The target is the phage antitermination protein Q from Moraxella.

Target sequence: MNEYKEWGKWVRHDPDRLSAKSSWGLVMRNNVPMGYDNYRMTDERGCQIDAAVASLASYSKVCAHVFVMTYVYGWSRDKIAKEYMTELMYQNTGRKATRFDVKDRLLVAEGYVAGITNIC

Starting minibinder sequence: MKKYKDWSFEEKVEYQIGSLKDYVANGETAESFMKELKEDYKDDKELLSAVAQEAAKDPDYAEGVRKVMN

The predicted pose of the binder on its target:
């Protein structure tokens, strides 16, 4: 039903399907919660989404992280805000990140990925 | 700053109230915030109830809280 949720399952079958070579890619890949749920995702489509996420990481690493944490790790927006974005934002702003900060980044990420993968 | 695992119950409630205020300040509603919170904390009724009680004290949020928590 949600294509990105199916993509997340596809990645959880084999974390090497997150192909980004940067240091962030290695960290994200090593923390994938492996699982073997059934999914509806061709390898071709999965690779297209992976490539879009890798491209997104060059544009905005935080947006790429939020996308992977949401769809591959299955973290809630609240968990991402408390445990990932607050660490990033508090050092520079003095305020804790909220679920709106995460929602904003996820909307950007989804628009970016959709824009790349749907223009064929 | 303290890691989330070291926050007191009261600090967790205060955080969620601040998050509610941020949500509304950015054009969302108290109702939509509470729907998301209810899903996120379906297994933590104590925290959910405390946040709902505190949010309901503010008349700007009370109706949205009631719609979700009723």
């Amino acid at each position: 039903m949600n294509e990105y949720k199916e993509w997340g399952k596809w990645v959880r079958h084999d974390p090497d399907r997150l192909s980004a070579k940067s240091s962030w890619g290695l960290v994200m890949r090593n923390n994938v919660p492996m699982g073997y749920d059934n999914y509806r995702m061709t390898d071709e489509r999965g690779c297209q989404i992976d490539a879009a996420v890798a491209s997104l990481a060059s544009y905005s690493k935080v947006c790429a992280h939020v996308f992977v944490m949401t769809y591959v790790y299955g973290w809630s927006r609240d968990k991402i805000a408390k445990e990932y974005m607050t660490e990033l934002m508090y050092q520079n702003t003095g305020r804790k990140a909220t679920r709106f900060d995460v929602k904003d980044r996820l909307l950007v990420a989804e628009g970016y990925v959709a824009g790349i993968t749907n223009i064929c | 700053m303290k890691k989330y695992k070291d926050w007191s119950f009261e600090e967790k409630v205060e955080y969620q109230i601040g998050s509610l205020k941020d949500y509304v300040a950015n054009g969302e509603t108290a109702e939509s915030f509470m729907k998301e919170l209810k899903e996120d904390y379906k297994d933590d009724k104590e925290l959910l109830s405390a946040v709902a009680q505190e949010a309901a004290k503010d008349p700007d949020y009370a109706e949205g809280v009631r719609k979700v928590m009723n």

All structures and binding effects described here were computed, and none has been tested by experiment.

## Mutant 1: Y4V and Y41M

With Y4V and Y41M in place, predicted binding fell sharply. In the starting binder, Y4 lay in the N-terminal loop and Y41 in helix 2. Both hydrogen-bonded to the target's K82, and Y41 also to its D78. Valine and methionine lack the tyrosine hydroxyl, which may have mattered at this charged patch, but the mutant could not be placed reliably on the target and neither mutation could be blamed alone.

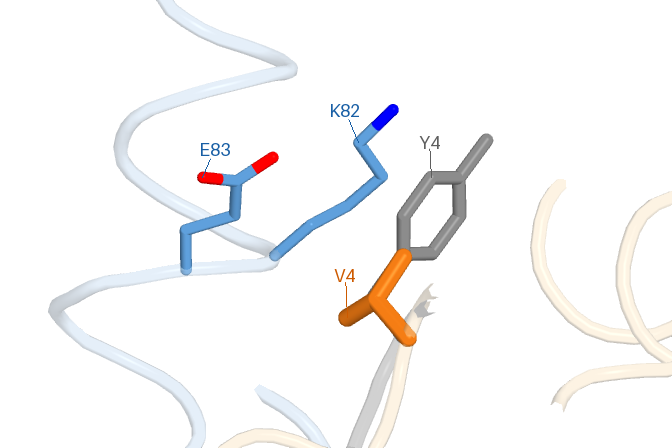
Y4V near target K82 and E83, overlaid on the earlier pose, with the old side chain gray, the new one orange and target residues blue. In every panel, a dashed line is a polar contact in that particular model; only those that persist from model to model count as bonds in the text.

## Mutant 2: Y15E and Y23K

As for Y15E and Y23K, the binder was predicted to end up binding far worse. Both tyrosines belonged to helix 1. Y15 rested against target K82 and K96 and hydrogen-bonded to the backbone of A97, while Y23 lay against R99 and F100. No dependable complex emerged. Flexible, charged side chains were probably poor substitutes for broad rings, and the new lysine may also have been repelled by R99.

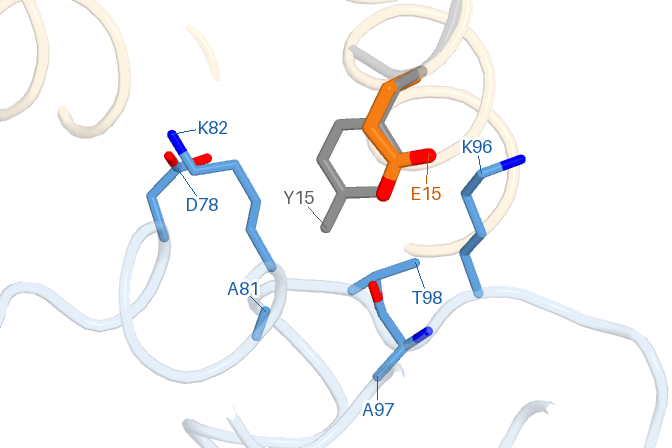
Y15E overlaid on the earlier pose, with target K82, K96 and A97 among the residues shown.

## Mutant 3: Y4Q and D22Y

Y4Q with D22Y: a much worse binder, by prediction. Binder D22, in helix 1, had hydrogen-bonded to target T98 while sitting near the like-charged D101. Tyrosine removed that negative charge but added considerable bulk, and glutamine replaced the ring beside target K82. The binding arrangement was too uncertain to show which change did the harm.

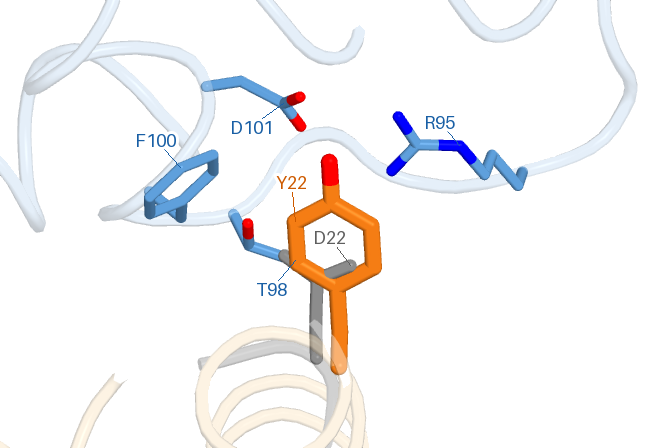
D22Y overlaid on the earlier pose, beside target T98, F100 and D101.

## Mutant 4: D22N and F33K

Taken as a pair, D22N and F33K gave a mutant expected to bind much less tightly than the best design so far, still the starting sequence. Asparagine kept the size of D22 and its ability to hydrogen-bond. F33K was more drastic, putting a positive charge where a helix 2 ring had touched target R99. That made it the likelier culprit, although the calculation settled on no trustworthy complex.

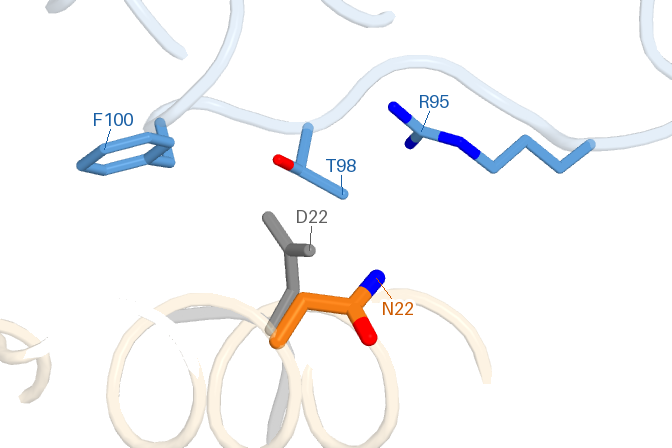
D22N overlaid on the earlier pose, near target R95, T98 and F100.

## Mutant 5: F33G and D40Q

Our calculations indicated that F33G with D40Q strongly disfavored complex formation. Both helix 2 residues had met target R99, F33 through its ring and D40 through a salt bridge. Glycine removed the ring and tends to destabilize helices, while glutamine removed the charge. The mutant's position was unresolved, but weaker support for R99 was a plausible cause.

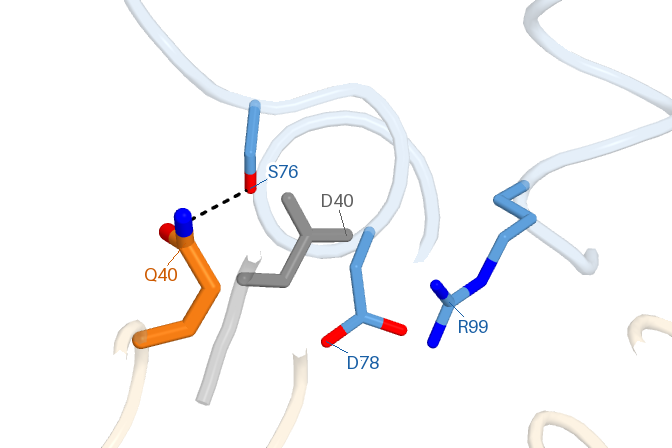
D40Q with target S76, D78 and R99.

## Mutant 6: D40E

With D40E in place, computed binding dropped steeply. Glutamate kept the charge and added just one methylene group, yet no reliable binding mode was found. Binder D40 had paired with target R99 while lying close to the negative D78. A longer side chain may have fitted poorly between an attractive neighbor and a repulsive one.

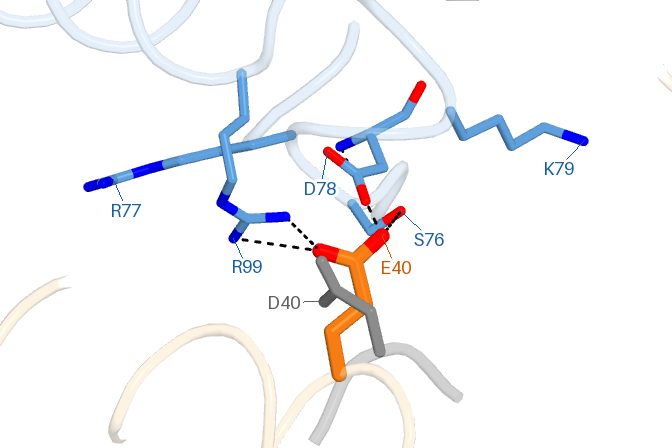
D40E among target residues including R77, D78 and R99.

## Mutant 7: E36Q

As for E36Q, the binder came out far weaker in the prediction. E36, in helix 2, had formed salt bridges with target R77 and R99. Glutamine has almost the same shape but no charge, and the model could no longer place the binder with confidence. This single mutation suggested that the arginines needed a negative partner here.

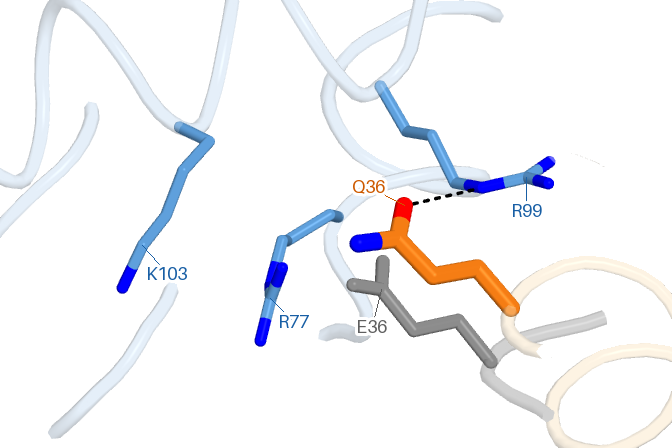
E36Q facing target R77, R99 and K103.

## Mutant 8: Y23R and E36D

Y23R with E36D: a far poorer predicted binder. Arginine brought positive charge to where the binder's Y23 ring had met target R99 and F100. Aspartate kept the charge of E36 but shortened its reach toward R77 and R99. Either could have upset this basic patch, and there was no credible complex from which to tell.

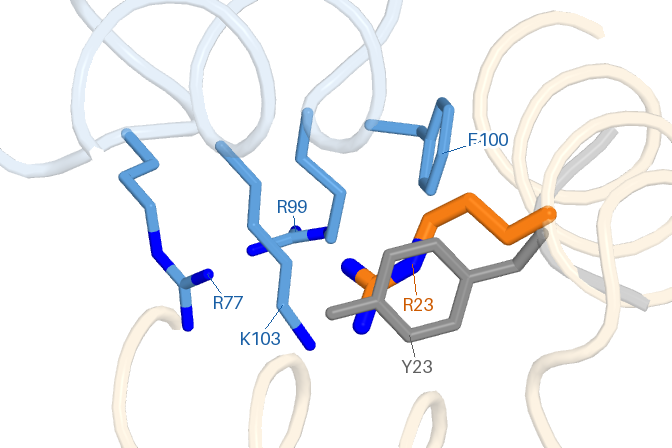
Y23R overlaid on the earlier pose, near target R77, R99, F100 and K103.

## Mutant 9: Y15F

Taken alone, Y15F was predicted to leave the binder holding the target much less tightly. Phenylalanine kept the ring that had lain against target K82 and K96 and lacked only the hydroxyl, yet the binder's placement became uncertain. The hydrogen bond to the backbone of target A97 therefore seemed important, perhaps because it fixed helix 1 against that target loop.

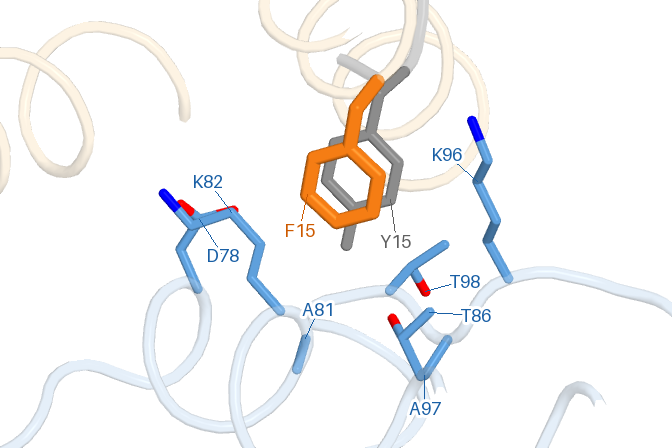
Y15F with surrounding target residues including K82, K96 and A97.

## Mutant 10: D22H

Our calculations indicated that D22H favored complex formation. Histidine kept the hydrogen bond and contact with target T98, and its ring also reached F100. The like-charge encounter with target D101 disappeared. A compact, largely neutral ring that could still hydrogen-bond apparently suited this spot better than an acid did. This mutant became the best design so far.

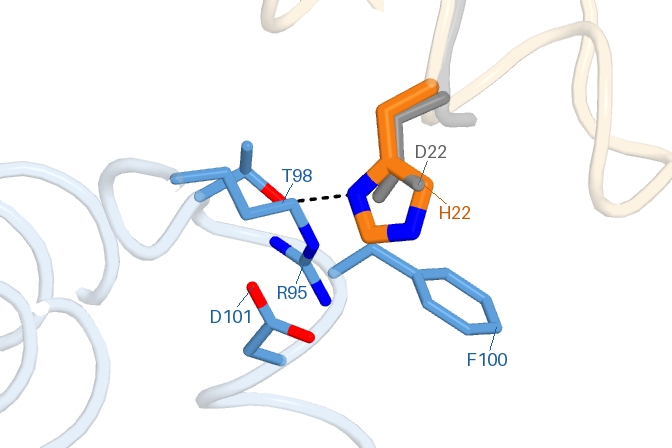
D22H beside target T98, F100 and D101.

## Mutant 11: Y4S and S19D

With Y4S and S19D added, predicted binding rose. Binder S19, in helix 1, had only touched target T98. Aspartate kept that contact and gained a salt bridge to R99 and a hydrogen bond to its backbone, though it also lay near the negative D78. S4 lost the tyrosine's hydrogen bond to target K82 but still touched it, and binder W7 now met K82 too.

The new hold on R99 was the likeliest source of the gain, although neither mutation was tested alone. Both were carried forward with H22.

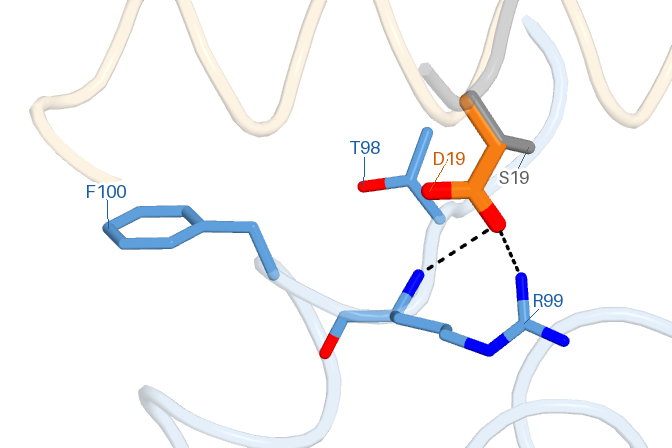
S19D next to target T98, R99 and F100.

## Mutant 12: Y15W and H22N

As for Y15W and H22N, the modeled binder ended up binding far worse than the best design so far. W15 still lay against target K82 and K96 and even reached T86, but the hydrogen bond to the A97 backbone was gone. N22 kept its bond to T98 and lost contact with F100, while binder W7 lost K96. The mutations could not be separated, but the result echoed Y15F: a ring without the hydroxyl seemed insufficient.

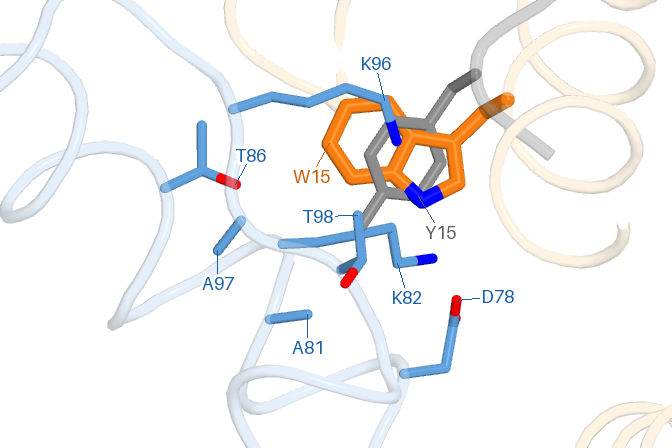
Y15W among target residues including K82, T86, K96 and A97.

## Mutant 13: E28K

E28K: a much weaker binder, as computed. E28, in the loop between the binder's first two helices, had formed a salt bridge with target K103. The mutation put a lysine next to that lysine. Turning an attraction into a repulsion probably accounted for the large loss.

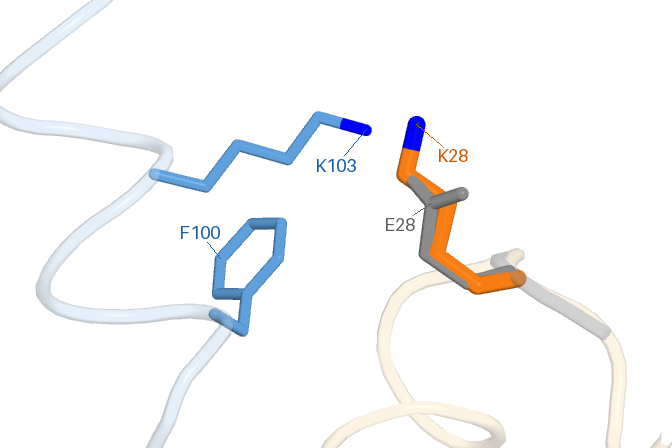
E28K near target F100 and K103.

## Mutant 14: Y41Q

On its own, Y41Q gave a mutant expected to bind less tightly than the best design so far. Binder Y41 had rested against target D78 and hydrogen-bonded to D78 and K82, whereas glutamine only grazed them. Binder D40 came into contact with the like-charged D78. Glutamine can form hydrogen bonds, but it apparently lacked the reach and rigidity to make them here.

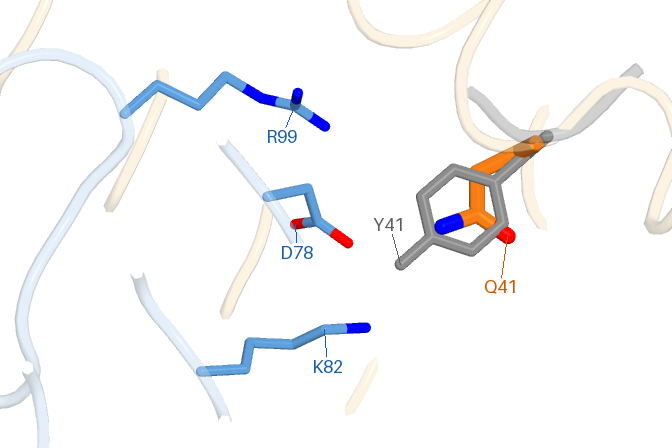
Y41Q with target D78, K82 and R99.

## Mutant 15: S4T and W7E

Our calculations indicated that S4T with W7E heavily disfavored binding. In the binder's N-terminal loop, S4 had touched target K82, and W7 had lain against K82 and K96. The mutant adopted a different pose, in which T4 made no consistent contact and E7 met the target's own M1, hydrogen-bonding to its backbone. An acid might seem a good partner for lysines, but their long hydrocarbon stems may have been better served by the tryptophan ring. A contribution from S4T could not be excluded.

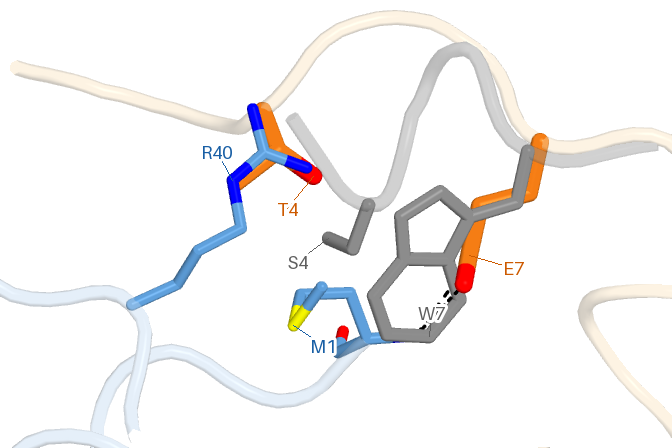
W7E and S4T with target M1 and R40, the old binder overlaid on the new pose.

## Mutant 16: M1L and Y23W

With M1L and Y23W in place, computed binding improved. At the binder's N terminus, leucine kept methionine's contacts with target T86 and Y90, gave up K96 and gained E87. W23 retained the contacts with target R99 and F100 and extended to K103. The larger ring plausibly covered more of this aromatic and basic surface, though the credit belonged to the pair. Both mutations joined the best design so far.

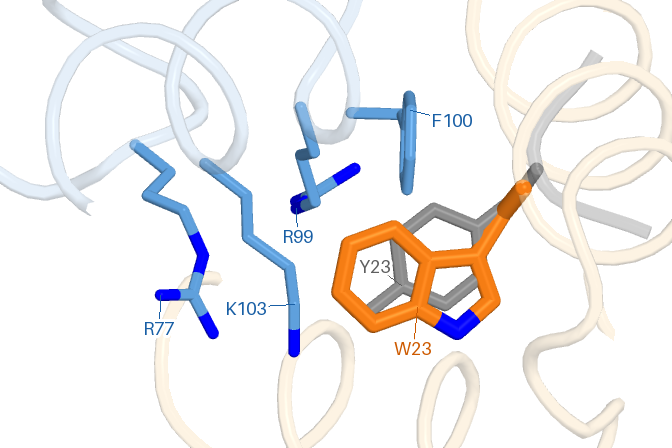
Y23W with target R77, R99, F100 and K103.

## Mutant 17: E28D and F33L

As for E28D and F33L, the binder was predicted to bind far worse. Binder E28 had touched target F100 and paired with K103, and F33 had lain against R99. Aspartate may have been too short, and leucine offered no aromatic face to the arginine. Both substitutions looked conservative, yet together they left no convincing complex, and their separate effects remained unknown.

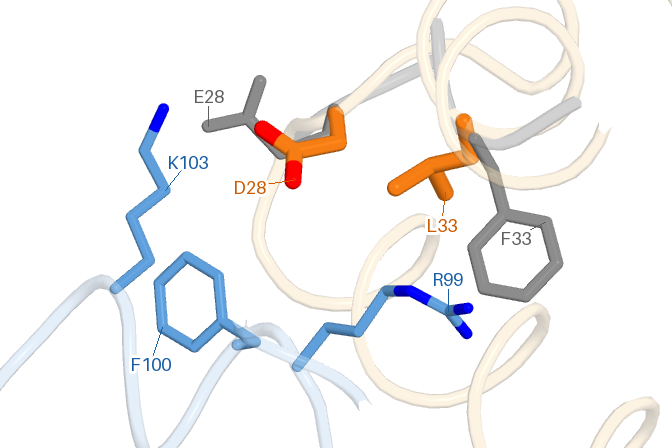
E28D and F33L overlaid on the earlier pose, near target R99, F100 and K103.

## The best design and its lessons

The best design overall was mutant 16, which carried M1L, Y4S, S19D, D22H and Y23W. It was predicted to bind far better than the starting design, with a confidently modeled interface.

Final sequence: LKKSKDWSFEEKVEYQIGDLKHWVANGETAESFMKELKEDYKDDKELLSAVAQEAAKDPDYAEGVRKVMN

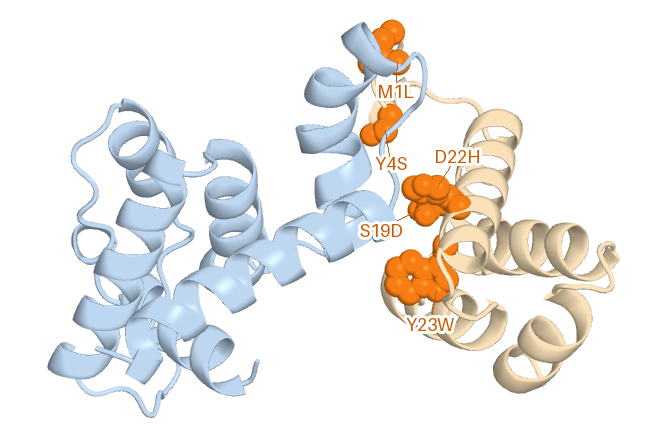
The whole final complex, with the target pale blue, the binder pale orange and the side chains that differ from the start as orange spheres.

The predictions favored a binder that surrounded target R99 with acids and aromatic rings. Binder D19, E36 and D40 supplied the charge, W23 and F33 supplied the rings, and Q16 hydrogen-bonded to both R99 and D78. E36 also paired with target R77, and E28 with K103. Nearby, target T98 and F100 were well served by histidine at binder position 22, which avoided placing an acid beside D101.

Around target K82, the predictions favored tyrosine at binder position 15, to bond with the A97 backbone, and at 41, to bridge D78 and K82. Tryptophan at 7 covered K82 and K96, and a hydrophobic residue at 1 met T86 and Y90. Position 4 accepted a small serine, at least alongside D19.

The changes to avoid, by these predictions, were adding positive charge near target R99 or K103, neutralizing binder E36, lengthening D40, and losing the hydroxyl of Y15 or the interface's aromatic rings. Even mild substitutions could be costly, so each side chain seemed to need suitable reach and shape as well as suitable charge.